How can a nanobody grip a mostly helical surface where greasy side chains lie among serines, amides and the exposed backbone of loops? Covering nonpolar groups is generally favorable, but polar groups that lose their water need new hydrogen-bond partners. This site on mini-ribonuclease 3 from Cyanophyceae poses both problems at once.

Target sequence: MTLSDTQLRSLSPLALAYIGDAVYELFVRSCYLVPPQRVQAYHRQVVSQVRAEQQAHYLELLRPHLTQAEEEITRRGRNAAPKRRQRAQPADYQQATALEALMGYLYLTDSQRLVEVLSYLPLNEEAP

Starting nanobody: EVQLVESGGGLVQAGGSLRLSCVASGITLANAWLAWYRQPPGNERDWVATIIAVILLYADSVKGRFTVSRDNAKNTLYLQMNSLEPEDTATYYCWDYRNRIWGQGTLVTVSS

The predicted pose of the binder on its target:
Amino acid sequence: MTLSDTQLRSLSPLALAYIGDAVYELFVRSCYLVPPQRVQAYHRQVVSQVRAEQQAHYLELLRPHLTQAEEEITRRGRNAAPKRRQRAQPADYQQATALEALMGYLYLTDSQRLVEVLSYLPLNEEAP
Amino acid sequence: EVQLVESGGGLVQAGGSLRLSCVASGITLANAWLAWYRQPPGNERDWVATIIAVILLYADSVKGRFTVSRDNAKNTLYLQMNSLEPEDTATYYCWDYRNRIWGQGTLVTVSS
Repeated sequence: MTLSDTQLRSLSPLALAYIGDAVYELFVRSCYLVPPQRVQAYHRQVVSQVRAEQQAHYLELLRPHLTQAEEEITRRGRNAAPKRRQRAQPADYQQATALEALMGYLYLTDSQRLVEVLSYLPLNEEAP
Repeated sequence: EVQLVESGGGLVQAGGSLRLSCVASGITLANAWLAWYRQPPGNERDWVATIIAVILLYADSVKGRFTVSRDNAKNTLYLQMNSLEPEDTATYYCWDYRNRIWGQGTLVTVSS
């Protein structure tokens, strides 16, 4: 069921990132599900696509294709990422949170656009 | 090179059914990111449905009436359209997201 505009605007960037994390991973897992593989190989392919470093790179690939509203969501996600400097969180974690917020936003607002945006990424393709 | 060829369009009465086919070449359909779009006369192209691996998505206007499926052995994508309405009249296209390729389209006309 679709959220109202009021409900959508009440969601924090971290809430968007939380659901977006699940959405992105579900999509990636679905992309590698067929043809069937040993679960260990399947897991490695998925992990390679969902780790923070890869998500950060993917967000950079997406930037030329994003609308102004989508860019704003990525900025809000990046800015909402935890500020705990003692953990030496890399910039990749902030960018991964931005990608996840974008995924959550699109999942809740426009699933066709979600697919279009994801289609710019080399998911389930052999990397050079 | 990638090619998509639609077929199965025609004239059908409201309430009827029709199955469209999209034969792909140059790609392995199981790995492809594919969609059906439609263009009503005098209007822009509208999204209808998407299939990616096991993911199936439908526009609200067709949920419960249209079903997308594929036959990997025939490298063919299908759109089963049931309970057709005059508003479904359009040229139907298949789309490959990754290669950015459209088919030529197949016309569906639903008479009232």

All structures and outcomes here are computed, and none has been tested at the bench. Residues are numbered sequentially along each chain, without an antibody numbering scheme. Substitutions are always in the binder, and each candidate is made from and compared with the working design, which changes only when a candidate improves on it.

Binder residues Ala30 and Leu34, in CDR1, make no consistent contact with the target. True or false: p.Ala30Ser/p.Leu34Ile strengthens predicted binding?

Prediction: False; modelled binding is essentially unchanged. Ser30 and Ile34 also stay clear of the target, so these mild changes probably leave the interface undisturbed.

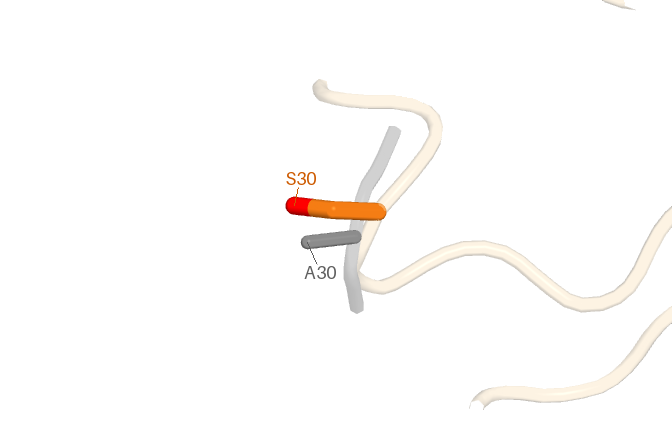
The p.Ala30Ser site, with the old side chain gray and the new one orange; target residues, blue in close-ups, are too distant to appear here. Throughout, dashed lines are the polar contacts of just the one model drawn; the text follows the consensus of the predictions, so the two can differ.

In CDR2, Ala53 grazes target Ser30, Cys31 and Val34. In CDR3, Arg100 hydrogen-bonds to target Ser119 and rests against Tyr120. Is p.Ala53Asp/p.Arg100Val harmful or helpful?

Prediction: Very harmful, apparently. Asp53 settles against target Ser30 and Leu33, while Val100 has no lasting contact. Losing the arginine's interactions and partly burying a carboxylate could both be costly, but their effects cannot be separated here.

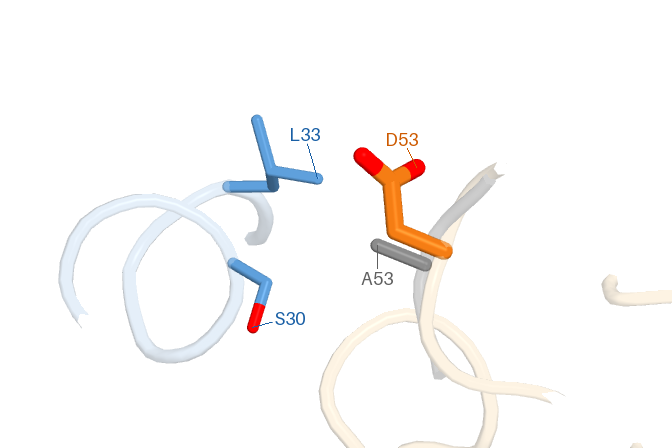
The p.Ala53Asp site beside target Ser30 and Leu33, with the old binder superimposed on the new pose.

Methionine offers a long, uncharged replacement for Arg100, the partner of target Ser119 and Tyr120. Would one anticipate the p.Arg100Met candidate to bind less well than the working design?

Prediction: Yes, weaker binding is anticipated. Met100 keeps neither contact, and binder Arg98 loses its hydrogen bond to the backbone of target Leu123. Length alone seems insufficient without arginine's hydrogen-bonding guanidinium group.

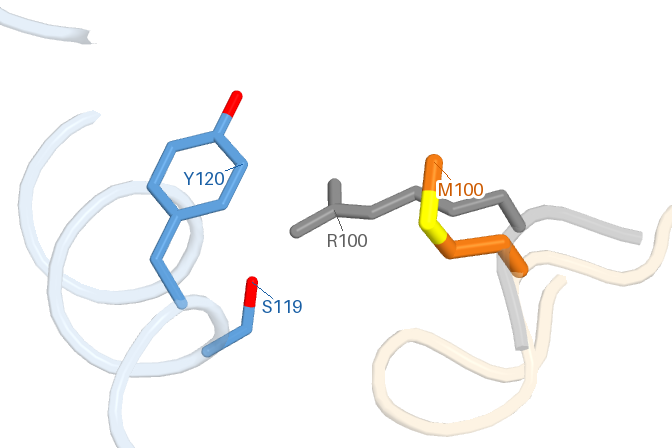
The p.Arg100Met substitution with target Ser119 and Tyr120.

Tyr97, in CDR3, lies against Val115, Glu116 and Ser119 on a target helix. Good or bad for predicted binding: p.Tyr97Lys?

Prediction: Very bad. The binder can no longer be placed reliably on the target, so no new contacts can be described. Although lysine could in principle pair with target Glu116, a thin, flexible chain is probably a poor replacement for a broad ring.

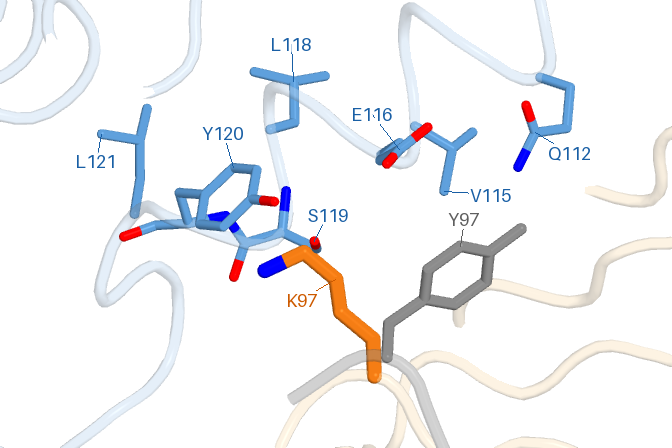
The p.Tyr97Lys candidate overlaid on the working design's pose, near target Val115, Glu116 and Ser119.

An acid at binder position 100 reverses the charge of the arginine that meets target Ser119 and Tyr120. What is the expected affinity change for p.Arg100Glu?

Prediction: A large decrease. Glu100 only brushes target Tyr120, and the bond from binder Arg98 to the target's Leu123 backbone disappears. A carboxylate cannot donate hydrogen bonds as arginine does, and repulsion from target Glu116 may add to the cost.

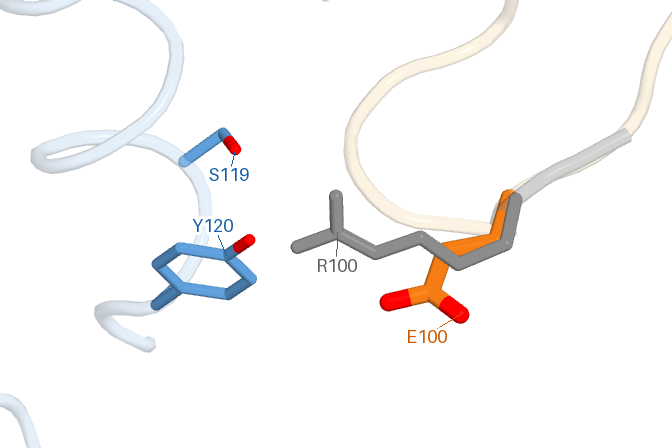
The p.Arg100Glu substitution with target Ser119 and Tyr120.

Binder Tyr97 covers target Val115, Glu116 and Ser119, while binder Arg100 engages target Ser119 and Tyr120. Does p.Tyr97Gly/p.Arg100Tyr render the modelled binder less effective?

Prediction: Yes, far less effective. No dependable binding arrangement emerges. A tyrosine elsewhere in CDR3 apparently cannot make up for removing both original side chains, though the blame cannot be divided from this pair alone.

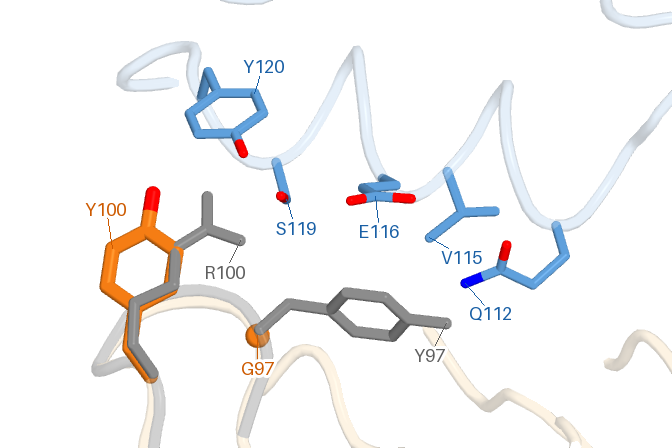
The p.Tyr97Gly/p.Arg100Tyr candidate overlaid on the working design's pose, near target Val115, Glu116, Ser119 and Tyr120.

Leu57, in CDR2, just reaches target Val115, and binder Arg100 contacts target Ser119 and Tyr120. True or false: p.Leu57Ile/p.Arg100Gly strengthens predicted binding?

Prediction: False; computed binding gets much weaker. Ile57 sits more snugly against target Val115, but Gly100 holds nothing, and binder Arg98 loses its bond to the target's Leu123 backbone. The missing arginine is a plausible cause, although the isoleucine may contribute.

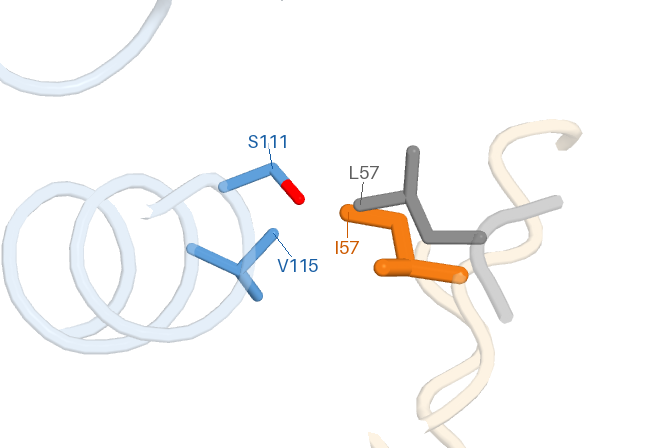
The p.Leu57Ile substitution with target Ser111 and Val115.

Glycine at binder position 97 removes the ring that lies across target Val115, Glu116 and Ser119. Is p.Tyr97Gly alone harmful or helpful?

Prediction: Severely harmful, apparently. The binder's placement becomes uncertain even with its Arg100 intact. Together with the lysine result, this suggests that Tyr97 anchors the interface, though glycine may also loosen the loop.

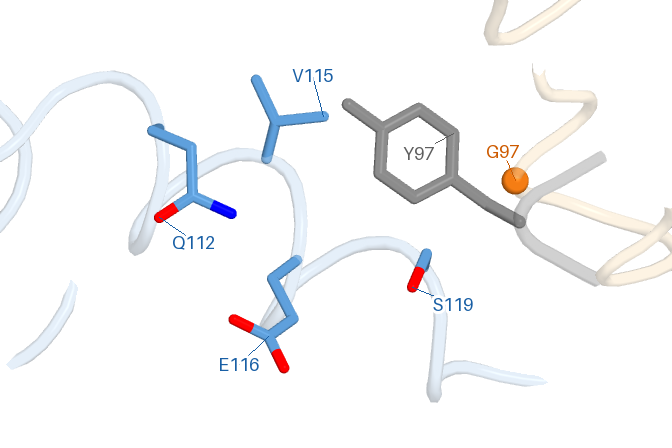
The p.Tyr97Gly substitution with target Gln112, Val115, Glu116 and Ser119.

Asn31, in CDR1, skims target Val34, Pro35 and Asn124, and binder Ala53 lightly meets target Ser30, Cys31 and Val34. Would one anticipate p.Asn31Lys/p.Ala53Val to bind less well than the working design?

Prediction: No; one would anticipate better binding, and both substitutions enter the working design. Val53 nestles against target Ser30 and Val34, Lys31 only grazes target Val34 and Asn124, and binder Trp33 gains contact with target Val115. Fuller packing by valine is a reasonable explanation, but neither substitution is tested alone.

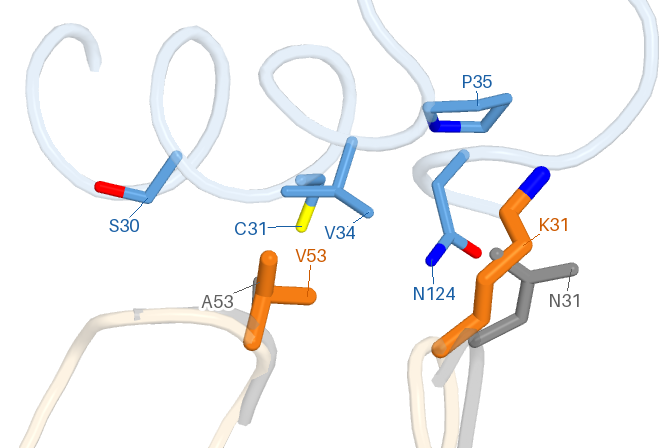
The p.Asn31Lys/p.Ala53Val substitutions with target Ser30, Cys31, Val34, Pro35 and Asn124.

Ile55, in CDR2, presses against target Phe27 and Ser30. Arg98, in CDR3, now leans on target Ser119 and hydrogen-bonds to Asn124 and the Leu121 backbone. Good or bad for predicted binding: p.Ile55Leu/p.Arg98Tyr?

Prediction: Bad. Leu55 touches target Leu26 as well as Phe27 and Ser30, but Tyr98 finds no stable partner. The lost hydrogen bonds to the target loop may explain the decline, although leucine could share responsibility.

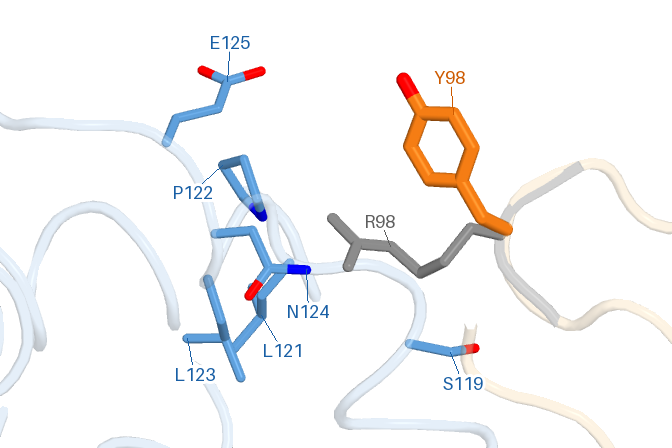
The p.Arg98Tyr substitution with target Ser119 and the stretch from Leu121 to Glu125.

Binder Ile55 presents a hydrocarbon surface to target Phe27 and Ser30. What is the expected affinity change for p.Ile55Glu?

Prediction: A decrease. Glu55 gives up both contacts and scarcely reaches target Leu26. The charged group probably prefers water to this largely nonpolar patch.

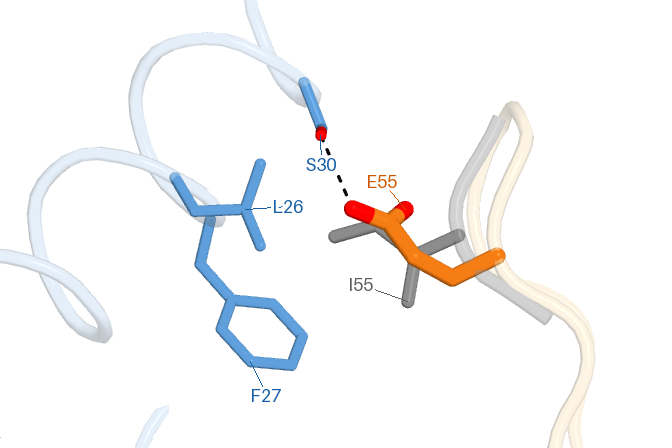
The p.Ile55Glu substitution with target Leu26, Phe27 and Ser30.

In the working design, Arg100 still bonds to target Ser119 and lies against Tyr120. Does p.Arg100Gly alone render the modelled binder less effective?

Prediction: Yes, less effective. Gly100 makes no persistent contact, supporting the inference that the arginine's interactions matter. The drop is smaller than with p.Leu57Ile/p.Arg100Gly, but the working design has changed, so the difference cannot be assigned to binder Ile57.

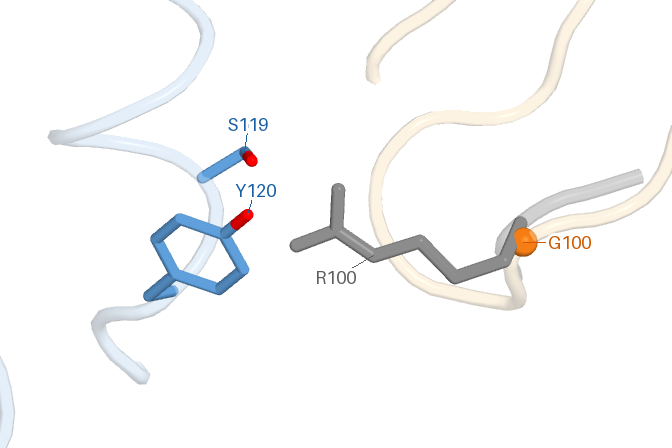
The p.Arg100Gly substitution with target Ser119 and Tyr120.

Ile52, in CDR2, spans target Phe27 and Val115, which belong to separate helices. True or false: p.Ile52Val strengthens predicted binding?

Prediction: True, modelled binding improves, and Val52 joins the working design. It keeps the contact with target Phe27 but lets go of Val115, while binder framework residue Tyr37 adds packing against its hydrogen-bond partner, target Gln112. A smaller side chain may let the surfaces settle together, though the contacts do not fully explain the gain.

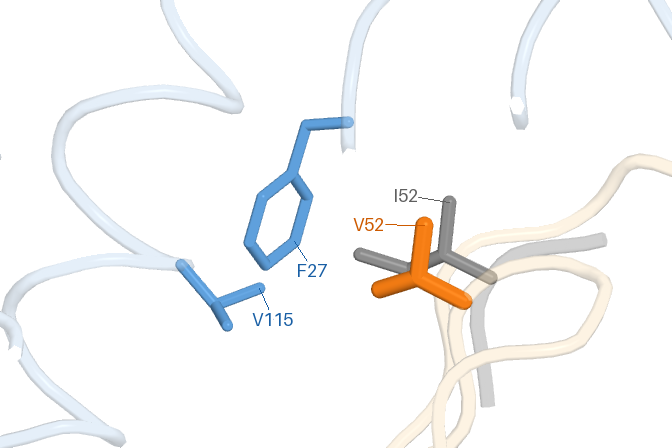
The p.Ile52Val substitution with target Phe27 and Val115.

Binder Val52 now rests on target Phe27. Is p.Val52Pro harmful or helpful?

Prediction: Strongly harmful, apparently. Pro52 touches target Phe27 and Val115, while target Gln112 gains a hydrogen bond from binder Tyr97 and loses its packing with binder Tyr37. These shifts do not account for so large a decline. Proline restricts the backbone and lacks an amide hydrogen, so it may strain CDR2.

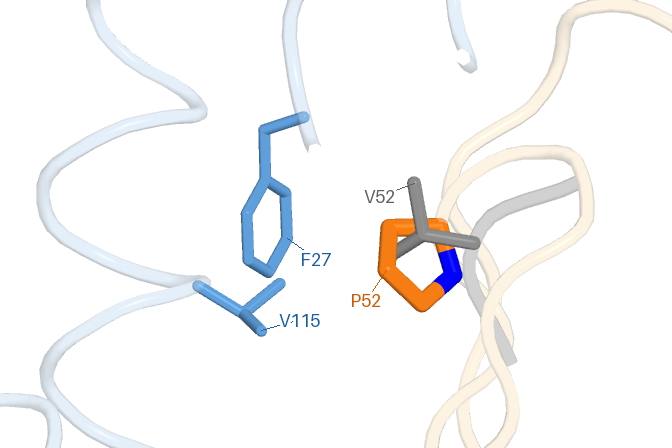
The p.Val52Pro substitution with target Phe27 and Val115.

Trp33, in CDR1, spreads over target Cys31, Val115, Leu118, Ser119 and Leu123, and Thr50, in CDR2, meets target Val115. Would one anticipate p.Trp33Thr/p.Thr50Ser to bind less well than the working design?

Prediction: Yes, much weaker binding is anticipated. Thr33 merely brushes target Val115, which Ser50 still contacts and binder Val52 now reaches. Binder Arg98 also loses its bond to target Asn124. Removing the large indole probably leaves a gap, although the serine's effect is not isolated.

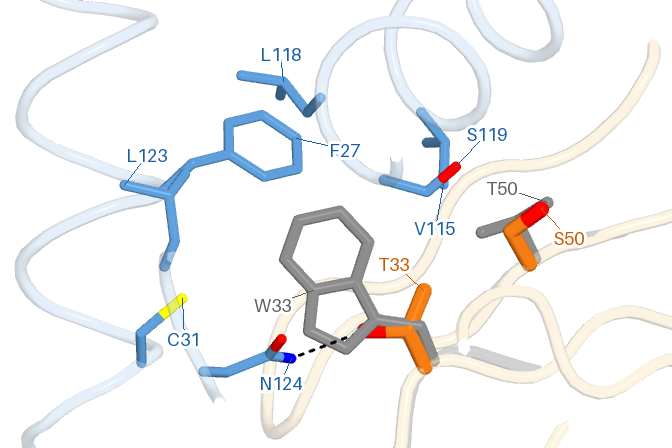
The p.Trp33Thr/p.Thr50Ser substitutions amid target Phe27, Cys31, Val115, Leu118, Ser119 and Leu123.

Binder Trp33 bridges target Cys31 and the region from Val115 to Leu123, while binder Ile55 now touches target Leu26, Phe27 and Ser30. Good or bad for predicted binding: p.Trp33Leu/p.Ile55Leu?

Prediction: Very bad. Leu33 reaches only target Phe27 and Ser119, and Leu55 slips off Phe27. Binder Val52 picks up target Val115, and binder Arg98 trades its bond to target Asn124 for one to the Leu123 backbone. Leucine seems too small to replace the indole, but the change at position 55 may also cost something.

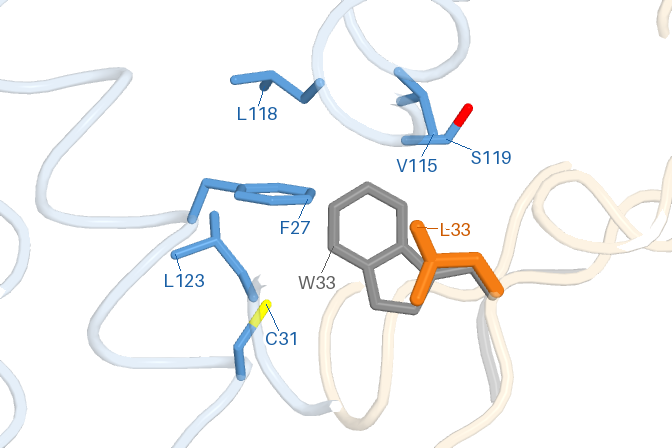
The p.Trp33Leu substitution amid target Phe27, Cys31, Val115, Leu118, Ser119 and Leu123.

Binder Thr50 places a small, partly polar side chain against target Val115. What is the expected affinity change for p.Thr50Ile?

Prediction: None to speak of, so threonine stays. Ile50 contacts target Gln112 and Val115, and binder Val52 also reaches that valine. Extra contact evidently need not improve a design.

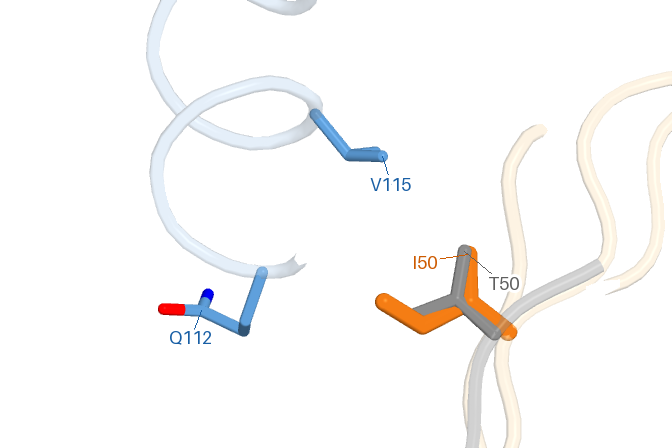
The p.Thr50Ile substitution with target Gln112 and Val115.

The best design overall carries p.Asn31Lys/p.Ile52Val/p.Ala53Val. It is predicted to bind far better than the starting nanobody, and its interface is modelled with confidence.

Final sequence: EVQLVESGGGLVQAGGSLRLSCVASGITLAKAWLAWYRQPPGNERDWVATIVVVILLYADSVKGRFTVSRDNAKNTLYLQMNSLEPEDTATYYCWDYRNRIWGQGTLVTVSS

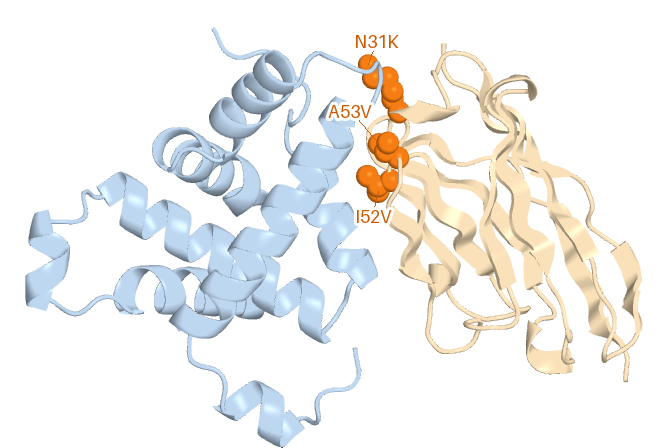
The final complex, with the target pale blue, the binder pale orange and the side chains of p.Asn31Lys/p.Ile52Val/p.Ala53Val as orange spheres.

For this target, the predictions favor broad aromatic side chains supported by long hydrogen-bond donors. Binder Trp33 covers target Cys31, Val115, Leu118, Ser119 and Leu123, and binder Tyr97 lies along target Val115, Glu116 and Ser119. Binder Arg100, which meets target Ser119 and Tyr120, outperforms every replacement tried, while binder Arg98 bonds to target Asn124 and the Leu121 backbone. The evidence for Trp33 and Arg98 is less direct, since each is changed only alongside another residue.

In CDR2, the predictions favor compact, branched nonpolar residues: Val52 against target Phe27, Val53 (introduced together with Lys31) against target Ser30, and Ile55 against target Leu26, Phe27 and Ser30. Binder position 50 accepts threonine or isoleucine. Binder Val54 contacts target Leu33, and framework Tyr37 and Trp47 contact target Gln112, but alternatives there are untested. The changes to avoid are shrinking the aromatics at 33 and 97, removing the CDR3 arginines, placing acids at 55 or 100, and putting proline at 52.